Mutating a nanobody against a YCII-related domain protein

A proline on a surface loop, its ring surrounded by hydrophobic nanobody side chains, was the most distinctive residue of this site. The target was a YCII-related domain-containing protein from Pseudomonadota. All structures were predicted, and every effect came from comparing computed interfaces, with nothing measured.

Target sequence: MKYYLCKYIPPRADFLPTMSSDERTWMQQHGAYMDDLLEKGVIVAHGPVMDPAGGYGVSLYQIADDGDIAAYTSQDPIVKNGAGHYEHYPMLQLHSRG

Starting nanobody: EVQLVESGGGLVQPGGSLRLSCAASGVTLGAIAMGWFRQAPGKGREFVATHPGIGDDGRTNYADSVKGRFTISRDNAGNSVYLQMNSLRAEDTAVYYCLFMGLSIGRSWEFDFYWGQGTQVTVSS

Co-folded model of the target and the binder:
């Protein structure tokens, strides 16, 4: 297994408080995608993070050694609709309760 | 129904001070972040400061342009947020908006956002 900290970076610093109706729909689809990956065990945790430079999303991945992290994050509906991008950070270890 | 009432804006000389207030009503308490944004003429809405939710030991956060000059605070009940603005400069001229943000319980990544109508701050000689 290999592990990643993935950060979803919104398209602008004020994204969350200024989302359009379409952007709110894409955020709901993002949440559903995160919940699906959590149910499948691809990620062990996810959630929005408050930051003064602008909020971001975090998700903690555990994937096969030959897996491609970008294959998962590129399928996120919010990214597919052009609302932001991901940063991927390899993790040396991931400890979780489950 | 959530309502936000801002006050404390006005005209002030460079180097002066103002204190903005935002009172919230109709809000159900939860993990609630409160903050300030501003919008200068011809520009997008810009982050100024945030205060974390009630009972959170997290840090207050500031835009680099206001660090050391502005201080965000809130009352113990968590229904009001304040922005103390010191050493004001011409570039601080903007409409200042209060933000009240919550999370929908039981729905991942669903947010409730409430904005005040804004209060004008003008820094001029």
């Amino acid at each position: 297994m290999k592990y990643y900290l993935c950060k979803y970076i919104p398209p602008r610093a004020d994204f969350l408080p200024t989302m359009s109706s379409d952007e709110r729909t894409w955020m709901q689809q993002h949440g559903a995608y995160m919940d699906d990956l959590l149910e499948k065990g691809v990620i062990v945790a996810h959630g929005p993070v408050m930051d003064p430079a602008g909020g971001y999303g975090v998700s903690l991945y555990q994937i096969a050694d030959d897996g491609d992290i970008a294959a998962y994050t590129s399928q996120d509906p919010i990214v597919k609709n052009g609302a932001g991008h991901y940063e991927h950070y390899p993790m040396l270890q991931l400890h979780s309760r489950g | 129904e959530v309502q936000l009432v801002e006050s404390g804006g006005g005209l002030v000389q460079p180097g002066g001070s103002l204190r903005l207030s935002c009172a919230a009503s109709g809000v159900t308490l939860g993990a609630i972040a409160m903050g300030w944004f501003r919008q200068a003429p011809g520009k997008g809405r810009e982050f100024v400061a945030t205060h974390p939710g009630i009972g959170d030991d997290g840090r207050t956060n500031y835009a680099d342009s206001v660090k050391g000059r502005f201080t965000i605070s809130r009352d113990n009940a968590g229904n009001s947020v304040y922005l103390q603005m010191n050493s004001l400069r011409a570039e601080d001229t903007a409409v200042y908006y209060c933000l009240f943000m919550g999370l929908s319980i039981g729905r991942s990544w669903e947010f409730d956002f409430y904005w005040g109508q804004g209060t004008q701050v003008t820094v001029s000689s």

That proline, the target's Pro17, lay against the nanobody's Phe37, Leu99, Phe113 and Trp115. The nanobody's CDR3 loop also reached a target helix, from Met27 to Asp35, and the strand residues His46 to Pro48, while its framework met the target's Pro52. Numbering is sequential along each chain and follows no antibody scheme. Each mutant was made from the best nanobody so far, called the parent.

1. Consider tryptophan 109 to serine with phenylalanine 113 to tyrosine, both in CDR3. Trp109 had nestled against the target's Met27, His30, Gly31, Gly47, Pro48 and Gly57 and hydrogen-bonded to its His46, while Phe113 had covered its Leu16 and Pro17. The pair was predicted to worsen binding greatly, and no reliable pose emerged. Glycines leave room for a broad ring, so serine probably left a hollow unfilled.

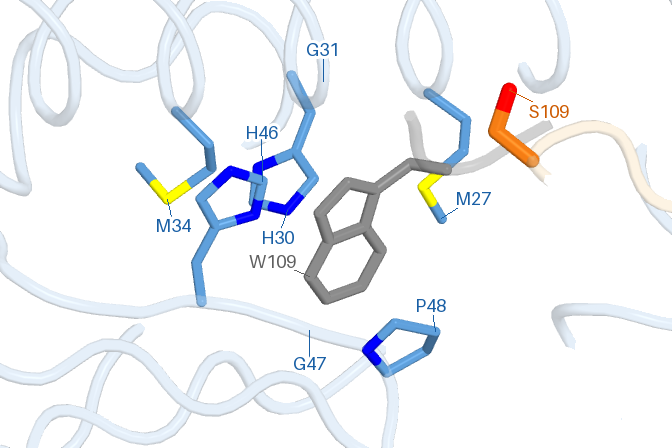
Tryptophan 109 to serine, overlaid on the parent's pose, with the old side chain gray, the new one orange and target residues including Met27, Gly31 and His46 blue. Each close-up shows one of several predicted models, with close polar atoms joined by dashes; the discussion ignores those that don't recur across predictions.

2. Tryptophan 109 to serine was next paired with glutamate 110 to serine, removing both the ring between the target's helix and strands and a hydrogen bond to its Gln28. Carrying these, the binder formed a much weaker predicted interaction than the parent and could not be placed with confidence. The lost tryptophan, shared with mutant 1, was the natural suspect.

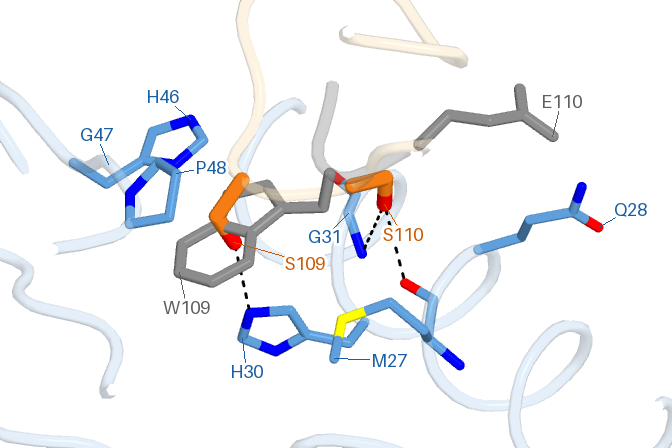
Tryptophan 109 and glutamate 110 each changed to serine, beside target Met27, Gln28 and His46.

3. A mutant combining methionine 101 to tryptophan with tryptophan 109 to leucine was compared with the parent, where Met101 in CDR3 had touched the target's Met50 and Trp109 had filled the glycine-lined hollow. Its predicted binding was judged far worse, and its position was uncertain. Leucine is hydrophobic but has neither a flat ring nor a side-chain hydrogen bond donor, which may have mattered, as may the bulk added at 101.

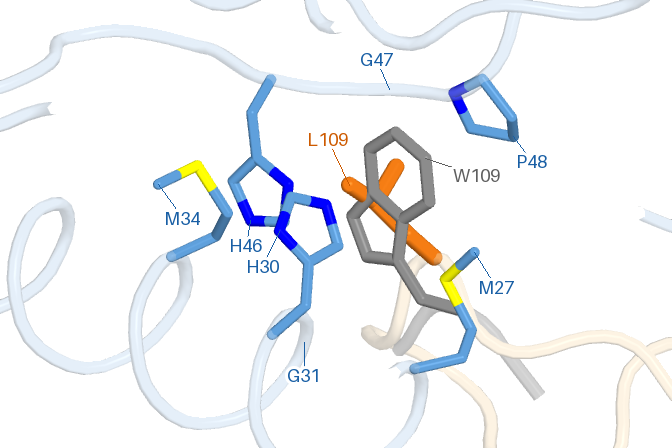
Tryptophan 109 to leucine, among target Met27, His30, His46 and Pro48.

4. Take serine 108 to tyrosine with phenylalanine 113 to methionine. Ser108 in CDR3 had sat against the target's Gly31 and hydrogen-bonded to its Asp35, and Phe113 had rested on its Leu16 and Pro17. The combination was expected to worsen binding. With no dependable pose to inspect, one plausible reading was that tyrosine was too large for a spot so near the helix.

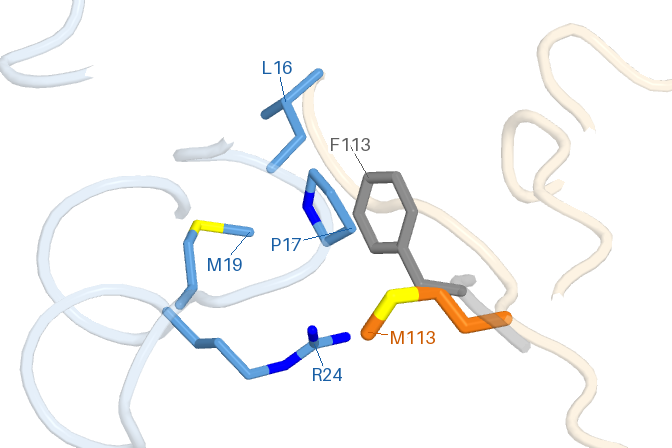
Phenylalanine 113 to methionine, near target Leu16, Pro17, Met19 and Arg24.

5. This mutant changed alanine 33 to phenylalanine, leucine 103 to valine, phenylalanine 111 to valine and phenylalanine 113 to tyrosine. Ala33 in CDR1 had grazed the target's Met50, Leu103 had no lasting contact, Phe111 had pressed on target Leu16, Met27 and Pro48, and Phe113 on target Leu16 and Pro17. With all four, the modelled interaction was far weaker than the parent's. No convincing complex formed, perhaps because valine could not span the surface Phe111 had covered.

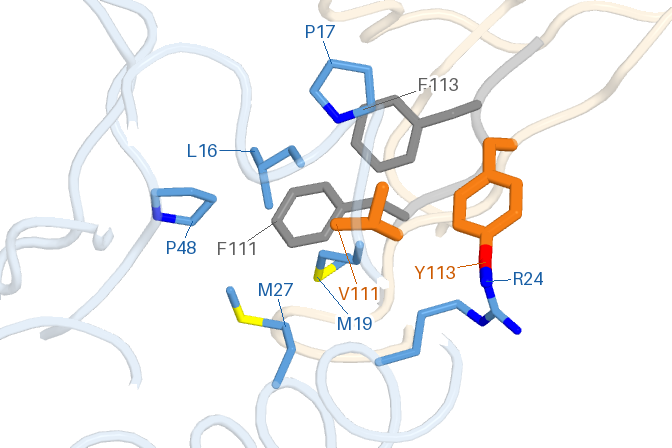
Phenylalanine 111 to valine and phenylalanine 113 to tyrosine, with target Leu16, Pro17, Met27 and Pro48.

6. Alanine 33 to glycine, leucine 99 to serine, phenylalanine 111 to tyrosine and phenylalanine 113 to valine were assessed together. Ala33 had been marginal, while the other three had between them enclosed the target's Leu16 and Pro17. Computed binding came out worse than the parent's, with the pose unresolved. Thinning the hydrophobic cover over that loop was a likely cause.

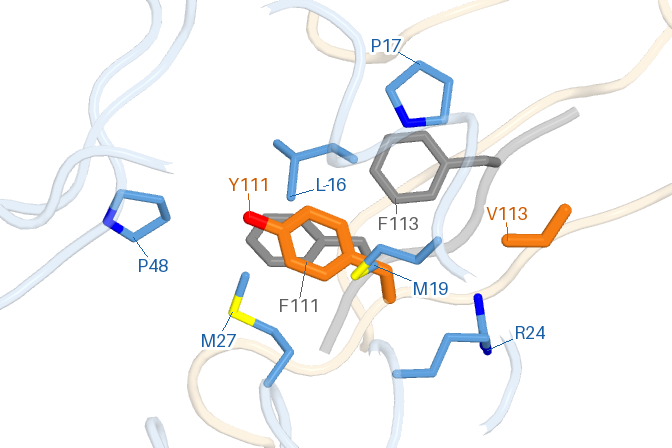
Phenylalanine 111 to tyrosine and phenylalanine 113 to valine, with target Leu16, Pro17, Met27 and Pro48.

7. Consider alanine 33 to leucine, isoleucine 54 to valine, arginine 59 to tyrosine and phenylalanine 113 to histidine. Ala33 had only brushed the target's Met50, Ile54 and Arg59 in CDR2 had made no consistent contact, and Phe113 had lain on target Leu16 and Pro17. The set was predicted to improve binding greatly and became the parent. Leu33 now reached the target's Pro17, Tyr59 lay along its Met50, Asp51 and Pro52, and Val54 stayed clear. His113 touched target Pro17 and Arg24, hydrogen-bonding to Arg24 and the Leu16 backbone. Histidine offers polar atoms on a flat ring, which probably suited this edge, although no single mutation could be credited.

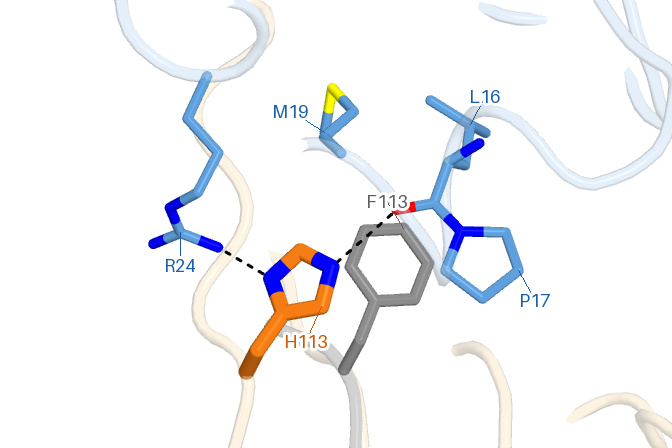
Phenylalanine 113 to histidine, beside target Leu16, Pro17, Met19 and Arg24.

8. Tyrosine 59 to arginine came with tryptophan 109 to tyrosine, altering the residues on the target's Met50 to Pro52 loop and in its hollow. Carrying both, the binder made a far weaker predicted interaction than the new parent. Arg59 touched only target Pro52. Tyr109 kept a hydrogen bond to target His46, added one to the Gly47 backbone and reached Met34, but lost Gly57. The smaller ring may have fitted less well, though these contacts hardly explained so large a drop.

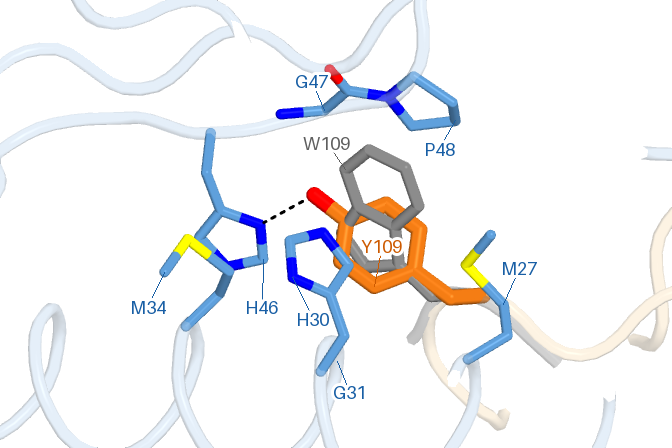
Tryptophan 109 to tyrosine, among target Met27, Met34, His46 and Gly47.

9. The next comparison involved tyrosine 59 to aspartate, leucine 99 to proline, serine 108 to valine and phenylalanine 111 to glutamine. On the target, Tyr59 had held the Met50 loop, Leu99 had met Pro17, and Ser108 had bonded to Asp35. Phe111 had touched target Leu16 and Met27, with a backbone hydrogen bond to Arg24. Predicted binding was judged far worse, and no trustworthy pose remained. Lost hydrophobic contact, a proline-strained backbone or repulsion from the target's Asp51 could each have contributed.

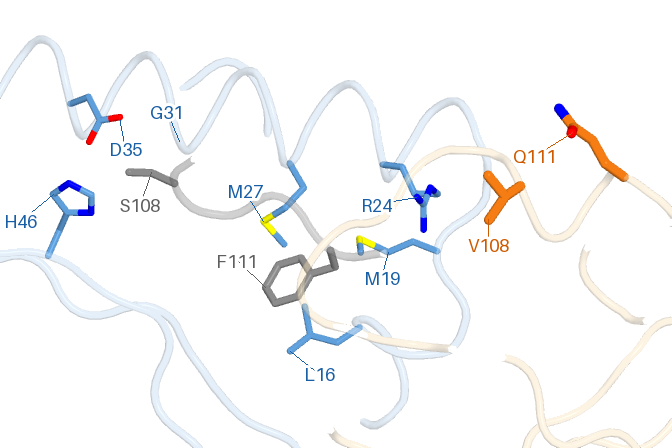
Phenylalanine 111 to glutamine and serine 108 to valine, overlaid on the parent's pose near target Leu16, Met27, Gly31 and Asp35.

10. Take tyrosine 59 to arginine with phenylalanine 111 to asparagine, which removed one ring from the target's Met50 loop and another from its Leu16 and Met27. This was expected to worsen binding sharply. The nanobody found no settled position, and a small polar amide seemed a poor partner for leucine and methionine.

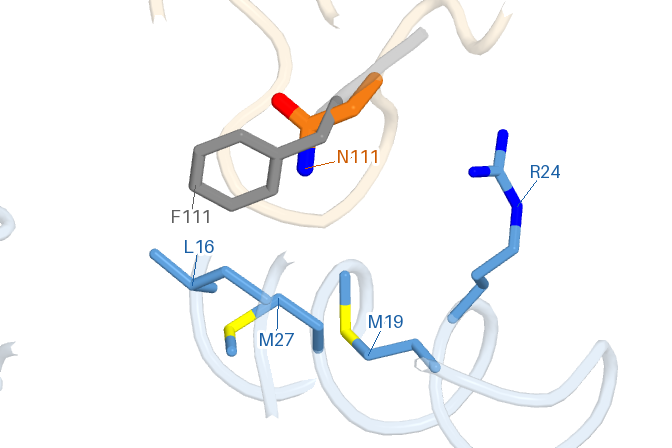
Phenylalanine 111 to asparagine, overlaid on the parent's pose beside target Leu16, Met19, Arg24 and Met27.

11. Here the mutations were glycine 58 to proline, serine 108 to leucine, glutamate 110 to aspartate and histidine 113 to alanine. Gly58 had no regular partner, while the others had hydrogen-bonded to the target at Asp35, at Gln28, and at Leu16 and Arg24, respectively. The resulting modelled interaction was much weaker than the parent's. Leu108 merely skimmed target His46 and Pro48, Asp110 scarcely reached Gln28, and Ala113 kept only Pro17. Pro58 stayed clear, and Tyr59 lost target Met50. The missing hydrogen bonds probably outweighed new contacts from Met101 to target Pro17 and Trp109 to target His46.

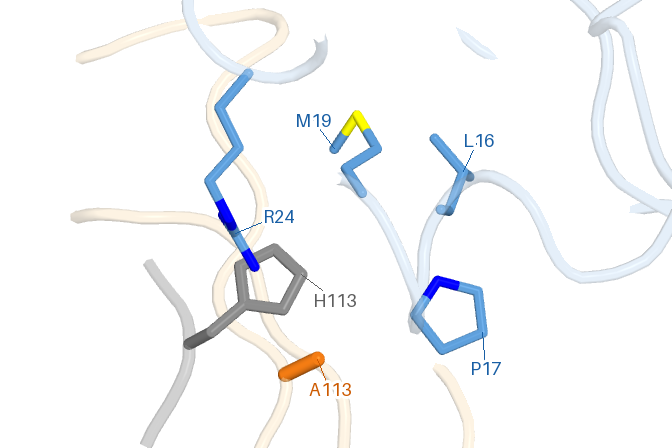
Histidine 113 to alanine, near target Leu16, Pro17 and Arg24.

12. Leucine 33 to valine, methionine 101 to aspartate, tryptophan 109 to phenylalanine and glutamate 110 to asparagine were weighed against the parent. The old residues had engaged the target's Pro17, Leu16, hollow and Gln28, respectively. Computed binding was rated far worse, without a credible pose. Phenylalanine's side chain cannot hydrogen-bond to the target's His46, and a charge beside its Leu16 may also have been costly.

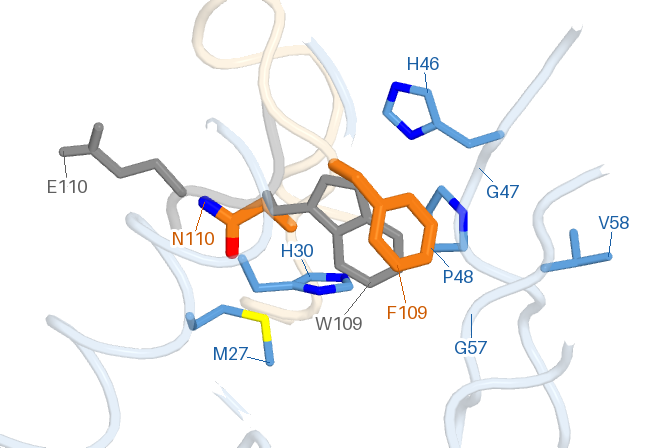
Tryptophan 109 to phenylalanine and glutamate 110 to asparagine, with target Met27, His30, His46 and Pro48.

13. Consider threonine 50 to aspartate with phenylalanine 111 to methionine. Thr50 in CDR2 had made no stable contact, and Phe111 had bridged the target's Leu16 and Met27. The pair was predicted to worsen binding. Asp50 just brushed target Pro17, while Met111 kept target Leu16 and found Met19 but lost Met27 and the bond to Arg24. A flexible chain may have been an incomplete substitute for the ring, though the new charge could share the blame.

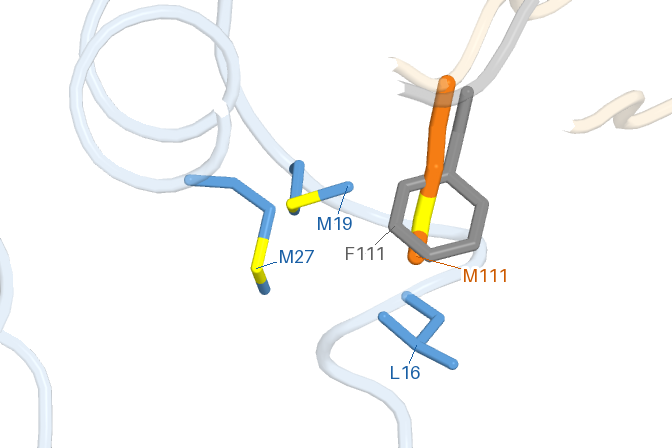
Phenylalanine 111 to methionine, beside target Leu16, Met19 and Met27.

14. Phenylalanine 111 to leucine altered the same bridge, and aspartate 112 to glutamine changed a neighbour with no persistent target contact. Carrying these, the binder had a far weaker predicted interaction than the parent, and its placement was unclear. Together with the methionine result, this suggested that position 111 needed shape as well as hydrophobicity.

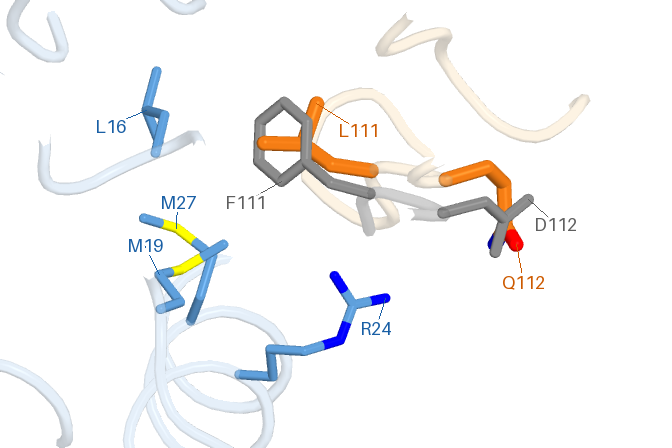
Phenylalanine 111 to leucine and aspartate 112 to glutamine, near target Leu16, Arg24 and Met27.

15. Serine 108 to histidine was assessed with aspartate 112 to phenylalanine. Only Ser108 had engaged the target, at Gly31 and Asp35. Modelled binding was judged far worse. His108 made glancing contact with target Asp35 and His46, Phe112 found no partner, and Glu110 lost its hydrogen bond to target Gln28. The larger side chains may have eased CDR3 away from the helix.

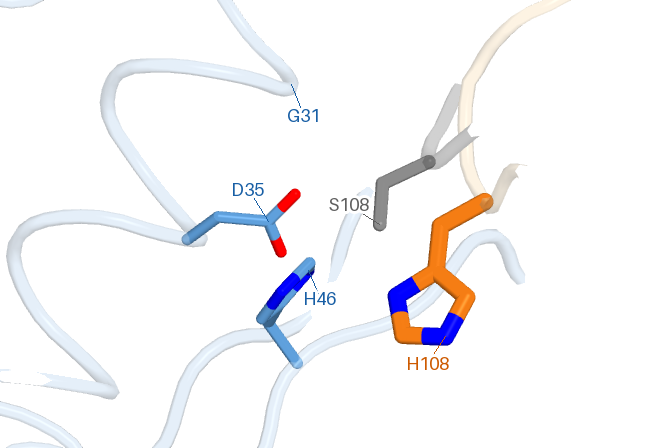
Serine 108 to histidine, beside target Gly31, Asp35 and His46.

16. Take methionine 101 to histidine with serine 108 to isoleucine. Met101 had leaned on the target's Leu16, and Ser108 had met its Gly31 and Asp35. These were expected to worsen binding greatly. His101 touched target Leu16 and Pro17, and Ile108 shifted to target His46 and Pro48. The nanobody's Asn61 gained a hydrogen bond to the target's Pro52 backbone, but Tyr59 lost target Met50 and Asp51. Again, giving up the small hydroxyl side chain at 108 looked costly.

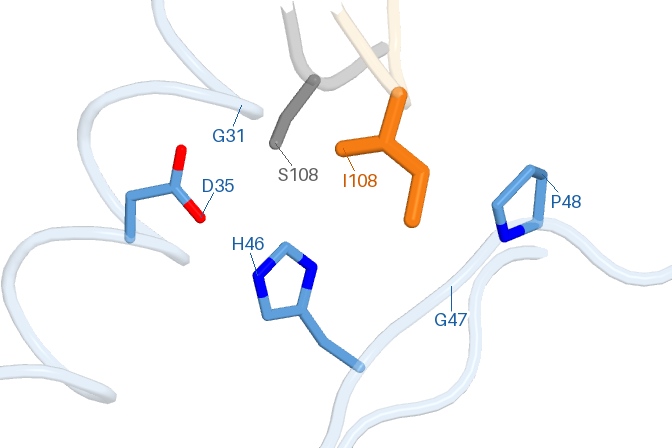
Serine 108 to isoleucine, with target Gly31, Asp35, His46 and Pro48.

17. Tyrosine 59 to arginine was combined with methionine 101 to valine. Tyr59 had covered the target's Met50 to Pro52, and Met101 its Leu16. Carrying both, the binder formed a stronger predicted interaction and became the parent. Val101 kept target Leu16, Arg59 touched only target Pro52, and Glu110 lost its bond to target Gln28, so the contacts did not explain the gain. The result did suggest that mutants 8 and 10, which shared this arginine, had suffered mainly from their changes at 109 and 111.

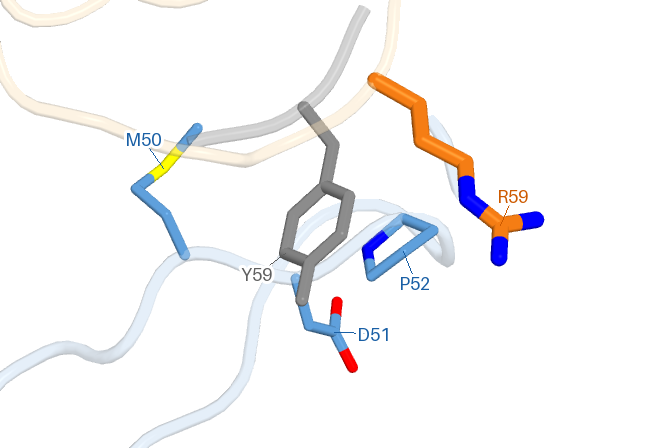
Tyrosine 59 to arginine, beside target Met50, Asp51 and Pro52.

18. Proline 52 to glutamate and arginine 59 to tyrosine, both in CDR2, were compared with that parent. The nanobody's Pro52 had made no sustained contact, and Arg59 had touched the target's own Pro52. Predicted binding was judged better, and both mutations were kept. Glu52 lay against target Met50 and Tyr59 again spanned that loop, although His113 lost its contact with target Pro17 and its hydrogen bond to Arg24. Fuller coverage of the target's Met50 was a plausible reason for the gain.

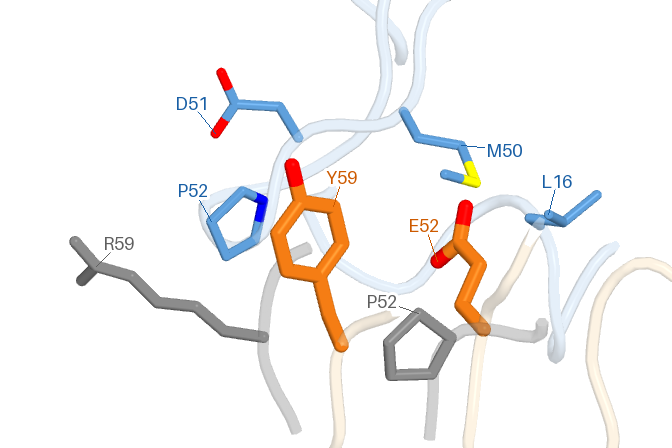
Arginine 59 to tyrosine and proline 52 to glutamate, with target Leu16, Met50, Asp51 and Pro52.

Mutant 18 was the best design overall, with a confidently modelled interface and far better predicted binding than the start. It differed from the start by Leu33, Glu52, Val54, Tyr59, Val101 and His113.

Final nanobody: EVQLVESGGGLVQPGGSLRLSCAASGVTLGAILMGWFRQAPGKGREFVATHEGVGDDGYTNYADSVKGRFTISRDNAGNSVYLQMNSLRAEDTAVYYCLFVGLSIGRSWEFDHYWGQGTQVTVSS

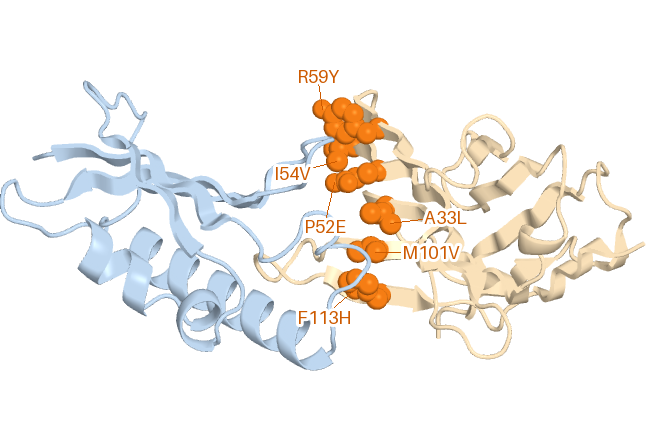
The whole final complex, with the target pale blue, the nanobody pale orange and side chains that differ from the start as orange spheres.

Above all, the predictions favored three CDR3 residues: tryptophan at 109 to fill the target's glycine-lined hollow and bond to its His46, phenylalanine at 111 across its Leu16, Met19, Met27 and Pro48, and a small serine at 108 beside its Gly31 and Asp35. Every mutant that replaced one of these fared worse, although each carried other mutations too.

Around that core, they favored hydrophobic side chains at 33, 37, 99 and 101 over the target's Leu16 and Pro17, and histidine at 113 to hydrogen-bond to that loop's backbone. Glu52, Val54 and Tyr59 covered the target's Met50 loop in the best design, though arginine at 59 was tolerated alongside Val101. The changes to avoid, on these predictions, were anything smaller at 109, anything bulkier at 108, and polar or aliphatic replacements at 111.